A nanobody against an Amycolatopsis ATP-binding protein

The surface this nanobody covers is a set of strands and neighboring loops on an ATP-binding protein from Amycolatopsis, where aromatic and aliphatic side chains mingle with polar and charged ones. Every structure and binding effect described here is predicted, not measured.

Target: MQVNWGAADEPGWQVLDVSGAGLPGLAGARRWAEARLASLAERHRVDVLIVVGELLENAYVHAGGPDQLRIHHALDPCVITVAVADVGTGEPRPRVPGRTGGRGLLLVDQLAFAWGVSHHDDGKIVWARLACE

Starting nanobody: QVQLVESGGGLVQPGGSLRLSCAASGIISIFPVMGWYRQAPGKQRELVARSYNDRVTKYADSVKGRFTISRDNDKSTVYLQMNSLKPEDTAVYYCNIYEPDVDSFSDRKSWGQGTQVTVSS

Co-folded model of the target and the binder:
Amino acid sequence: MQVNWGAADEPGWQVLDVSGAGLPGLAGARRWAEARLASLAERHRVDVLIVVGELLENAYVHAGGPDQLRIHHALDPCVITVAVADVGTGEPRPRVPGRTGGRGLLLVDQLAFAWGVSHHDDGKIVWARLACE
Amino acid sequence: QVQLVESGGGLVQPGGSLRLSCAASGIISIFPVMGWYRQAPGKQRELVARSYNDRVTKYADSVKGRFTISRDNDKSTVYLQMNSLKPEDTAVYYCNIYEPDVDSFSDRKSWGQGTQVTVSS
């Protein structure tokens, strides 16, 4: 018999269309993300914003650019999920830093407790999850 | 459907130890967030310990240094080692699993049925 402590959380995903924005649009996407994270303690908000930036830049380096930025904030457990959807088929992977975007997914791996890729026929979603308080 | 089975509860004297186990089936995430909560009579349910992954954990202040959460991802099992038990630890202990899904924009929370821990002389 399963104990039900309350209703399952309904999707509270916040989605930003970033298709066609190019690199100059990253500042706007970061500001959008920051507004969705206002309730977090500063240290967590900074970490999430770093991850957002890394995932968006990854889409430019290894794909044709991002299509969507997605953020979800679960309260108990406190978890921030960040996802970037794009049409690329390349696999993201931690890399030794280079000139541009070279610090890549190494920071994501350090800051998130989990990250991965969901593949689809016409694109992929790179996602990361961070613990918060 | 996720199914959670807790075991390892019982009656123990103050200062004793117990190890709780929670075996899960039907998990769809590679790294679900797994944890233990407890509820004593007349009190609100509270977090005891949470494992986000193999290296990131959180504990209630009242159990730090005495309780240890661990997981075996191959067996989809989370454990709670409880040492130096006190009468104040008497409660029903519940296993919890949280699984967000980026593809379907859904989150899943699953709870076990609970196992009783009683610390008494």

Numbering runs sequentially along each chain, without an antibody scheme. Each round makes swaps in the parent, the best nanobody so far.

1. What does S106T do in CDR3, where serine only grazes the target's W13? Predicted binding is essentially unchanged. Threonine grazes W13 too, so its extra methyl apparently finds little to do, and the parent stays.

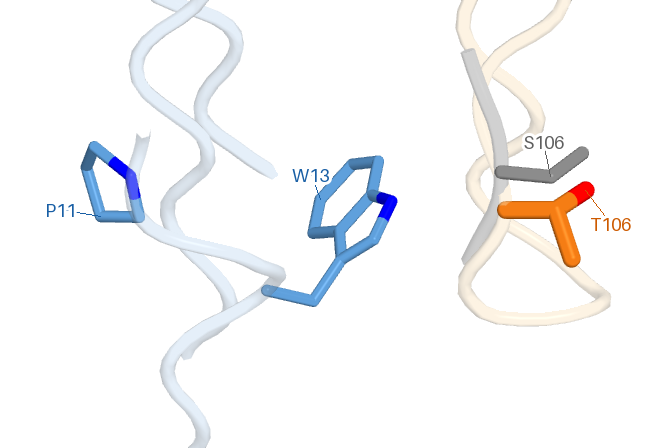
S106T near target P11 and W13, with the old side chain gray, the new one orange and target residues blue. Each close-up shows one of several predicted models, with close polar atoms joined by dashes; the text counts only contacts that most of the models share.

2. How does N53H fare in CDR2, where asparagine rests against target F113 and hydrogen-bonds to its backbone? The calculation disfavors it. Histidine hardly reaches F113 and loses the bond, despite gains elsewhere, including a salt bridge from binder R45 to target D76. The compact amide probably fits this backbone better than a ring does.

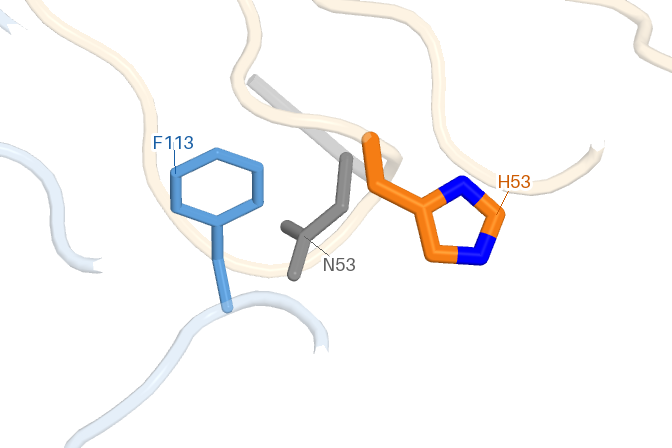
N53H beside target F113.

3. What follows from R55K/S110N, when the CDR2 arginine has no lasting contact and the CDR3 serine just brushes target Q2? The computed result is about level with the parent, which stays. Neither new residue holds a contact, and binder Y52 loses its packing on target V79. Both positions seem peripheral in this model.

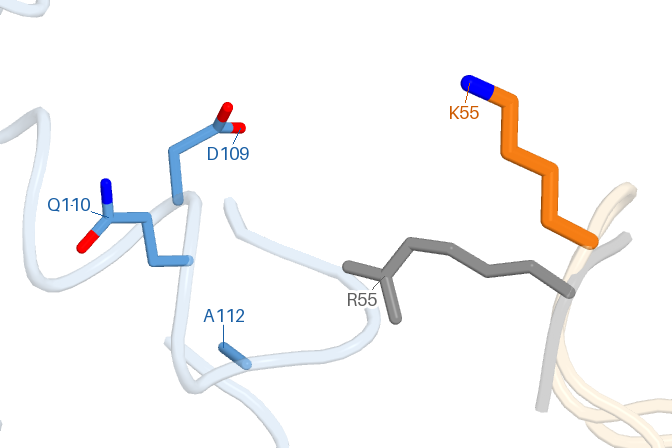
R55K near target D109, Q110 and A112.

4. What about F31G/F105M, replacing a CDR1 ring that skims target A114 and a CDR3 ring lying on target W13, V15 and R70? Predicted binding is improved, and this pair becomes the parent. G31 makes a backbone hydrogen bond to target R129, while M105 keeps all three packing partners and adds a backbone bond to W13. Binder Y94 leaves target W5. Trading rigid rings for more adaptable residues may let both loops settle closer, though neither swap can claim the credit alone.

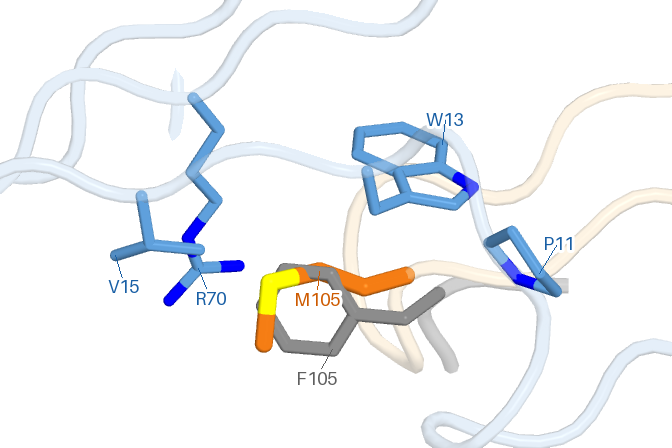
F105M among target P11, W13, V15 and R70.

5. Where does R50G/D101R lead, given that R50 in CDR2 forms a salt bridge with target D76 and lies against P77, while D101 in CDR3 grazes target W13? The pair is expected to hurt. G50 makes no lasting contact, and R101 still only grazes W13. The bonds from binder Y37 to D76 and binder G31 to R129 also go, although binder N96 gains one to the D76 backbone. Losing the acid's positive partner is the likeliest cost.

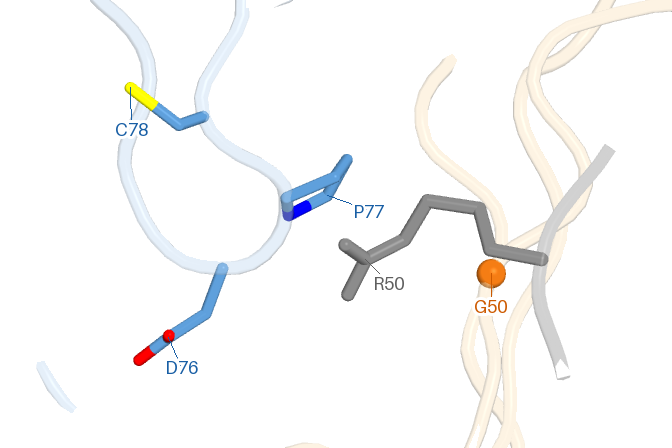
R50G beside target D76, P77 and C78.

6. What happens with Y52I, where the CDR2 tyrosine covers target V79, F113 and A131 and hydrogen-bonds to the C78 backbone? Predicted binding is sharply reduced. The variant cannot be placed reliably, so there are no new contacts to read. Isoleucine is hydrophobic, but presumably lacks the reach and flat face needed to span this patch, and it has no hydroxyl.

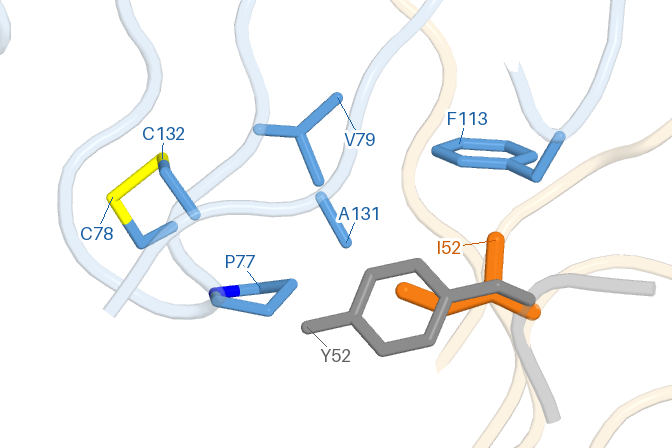
Y52I with target P77, C78, V79, F113, A131 and C132.

7. How does the interface take N53W/D107H? N53 grips target F113, while D107 in CDR3 lies against target H72, close to the like charge of target E10. The calculation strongly disfavors the pair and finds no trustworthy binding position. Trouble with a bulky ring at 53 would agree with round 2, but the share due to H107 is unknown.

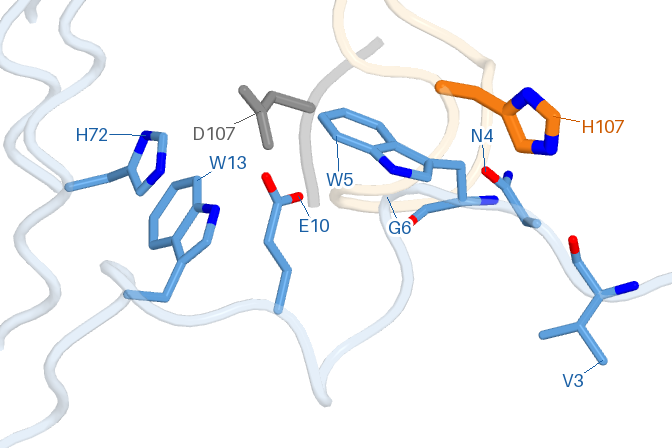
D107H, with the variant overlaid on the parent's pose, near target W5, E10, W13 and H72.

8. What comes of Y52L/Y98V, which exchanges the tyrosine of round 6 and a CDR3 tyrosine lying across target A74, P77 and V79? This is computed to be highly unfavorable. L52 retains only F113, V98 retains only P77, and the nanobody shifts, losing both its R50 salt bridge and its N53 hydrogen bond. The smaller side chains probably underfill this hydrophobic surface, though Y98V is never tried alone.

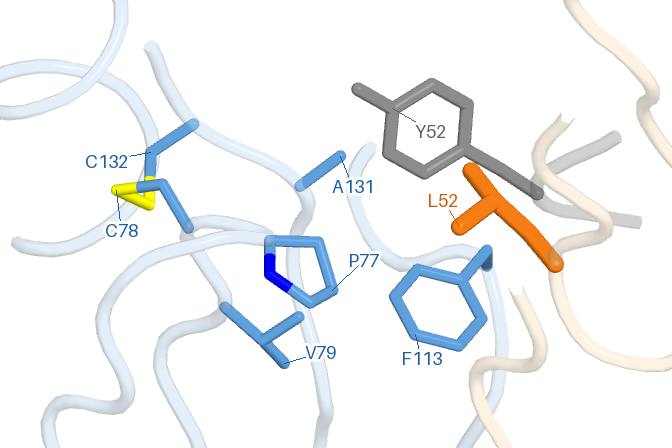
Y52L with target P77, C78, V79, F113, A131 and C132.

9. And V56L, at a CDR2 valine that brushes target F113? Predicted binding hardly moves, and the parent stands. Leucine reaches A131 as well, but touches both residues lightly, apparently too lightly to matter.

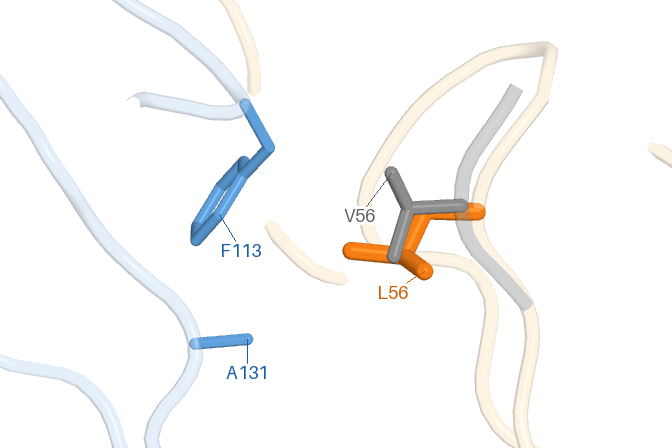
V56L near target F113 and A131.

10. What is the effect of P100N in CDR3, where proline leans on target R129 and hydrogen-bonds to it through its own backbone? The calculation favors this swap, and it is carried forward. Asparagine keeps the backbone bond, trades packing on R129 for packing on target W13 and T81, and hydrogen-bonds to T81. A short amide seems well matched to a site that offers a threonine hydroxyl beside an aromatic ring.

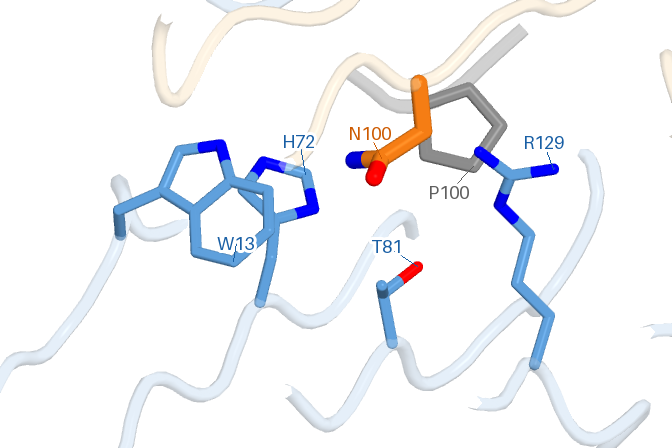
P100N among target W13, H72, T81 and R129.

11. Now consider N100K/D103N: what happens when that asparagine changes along with a CDR3 aspartate that hydrogen-bonds to target S118 and H120? Predicted binding is greatly reduced. K100 still packs on W13 and T81 and bonds to target H72, but loses the bonds to T81 and R129. N103 holds only S118, and binder V102 and D107 lose packing on target A83 and H72, respectively. A long cation may sit poorly near R129, and a neutral amide may suit H120 less than an acid does; the two effects cannot be separated.

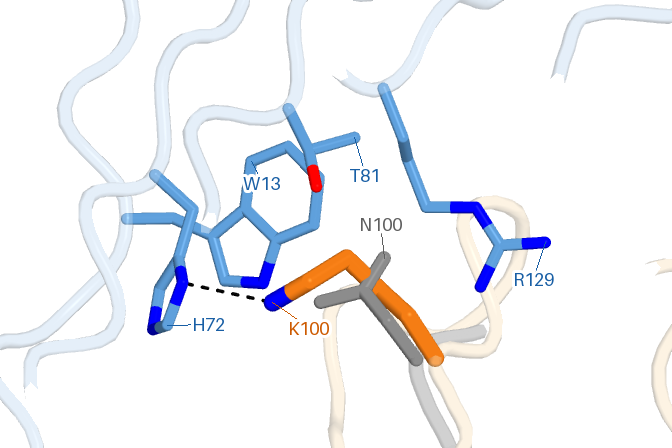
N100K among target W13, H72, T81 and R129.

12. How do G31P/S106D play out, with the glycine's backbone bonded to target R129 and the serine grazing target W13? Together they are computed to be unfavorable. P31 only skims target A114 and R129, without the bond, while D106 stays marginal. Binder I30 and N53 lose packing on target W127 and F113, respectively. Proline may restrict a backbone shape that glycine allows, although the added charge could also contribute.

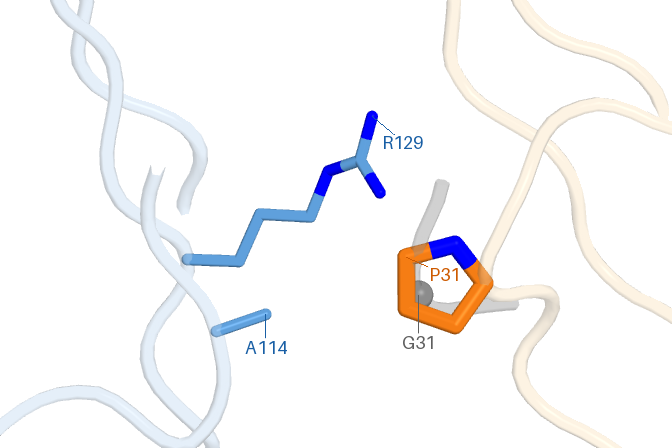
G31P near target A114 and R129.

13. What does R55K do by itself, again replacing an arginine with no lasting contact? Predicted binding is about the same, so the parent is kept. This time lysine hydrogen-bonds to the backbone of target D109 and A112 and rests on F113. These contacts, absent in round 3, do not explain the level result.

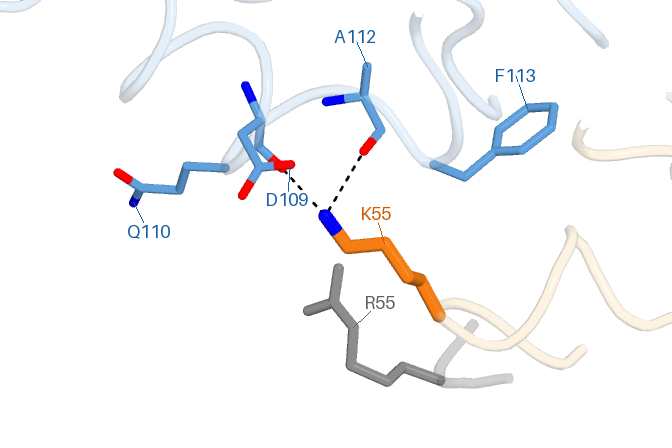
R55K beside target D109, Q110, A112 and F113.

14. What should we expect of N100L/K109T, where the asparagine bonds to target T81 and R129 and the CDR3 lysine bonds to the backbone of target D76? The swaps are expected to hurt. L100 packs on target W13, H72 and T81 without either bond, and T109 loses touch with the target. Binder V102 also loses its backbone bond to target R70. Hydrophobic contact seems not to repay the lost polar links, whichever swap costs more.

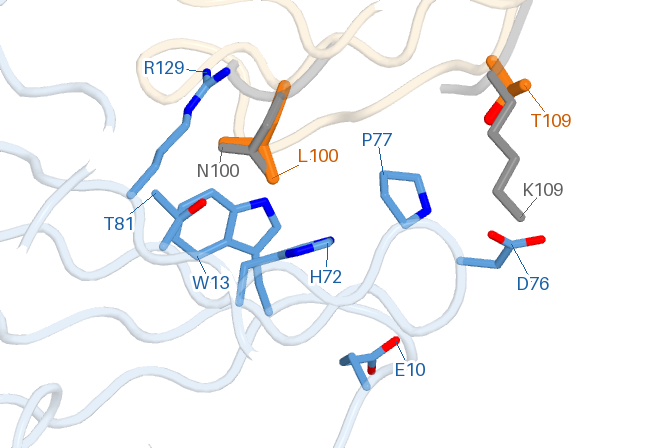
N100L/K109T with target W13, H72, D76, P77, T81 and R129.

15. What if N100P/M105F restores two starting residues, replacing the asparagine at target T81 and the methionine on target W13, V15 and R70? Predicted binding is reduced. P100 returns to R129 and gives up T81, while F105 packs as before but lacks the backbone bond to W13. Round 10 suggests that losing N100 could account for this, so methionine's own contribution remains uncertain.

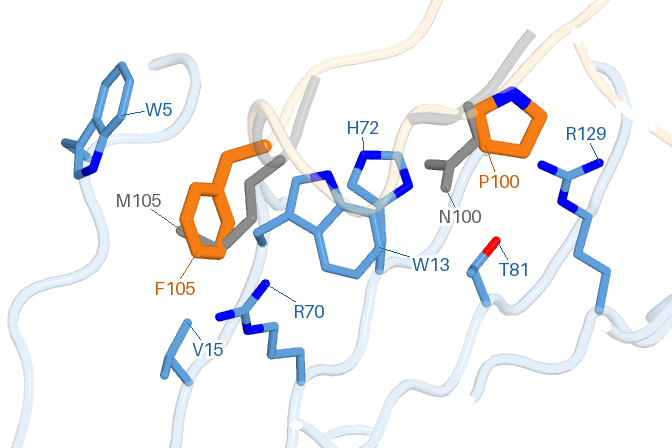
N100P/M105F with target W13, V15, R70, H72, T81 and R129.

The best design is the parent from round 10, carrying F31G/P100N/F105M. Its predicted binding is greatly improved over the start, and its interface is modelled with confidence.

Final nanobody: QVQLVESGGGLVQPGGSLRLSCAASGIISIGPVMGWYRQAPGKQRELVARSYNDRVTKYADSVKGRFTISRDNDKSTVYLQMNSLKPEDTAVYYCNIYENDVDSMSDRKSWGQGTQVTVSS

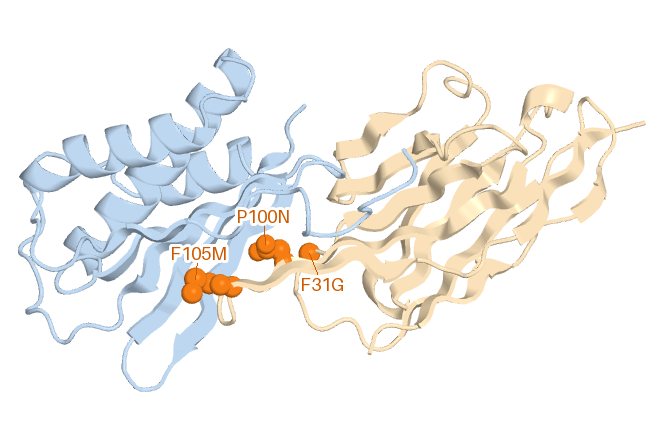
The final complex, with the target pale blue, the binder pale orange and side chains that differ from the start as orange spheres.

What does this target want? The predictions favor tyrosine at binder 52, over target V79, F113 and A131, with the small amide of N53 beside it. In CDR3, they most clearly favor asparagine at 100, bonding to target T81 and R129. From combined swaps comes less certain support for an aromatic side chain at 98, an acid at 103 facing target H120, flexible G31 and M105, and positive R50 and K109 around target D76. Binder V102, against target W13, A83, I125 and W127, and the framework's Y37, R45 and W111, on target W5, also carry contacts but are never varied. The predictions argue against smaller aliphatic residues at 52, rings at 53 and swaps that sacrifice the hydrogen bonds at 100, while conservative changes at 55, 56, 106 and 110 make little computed difference.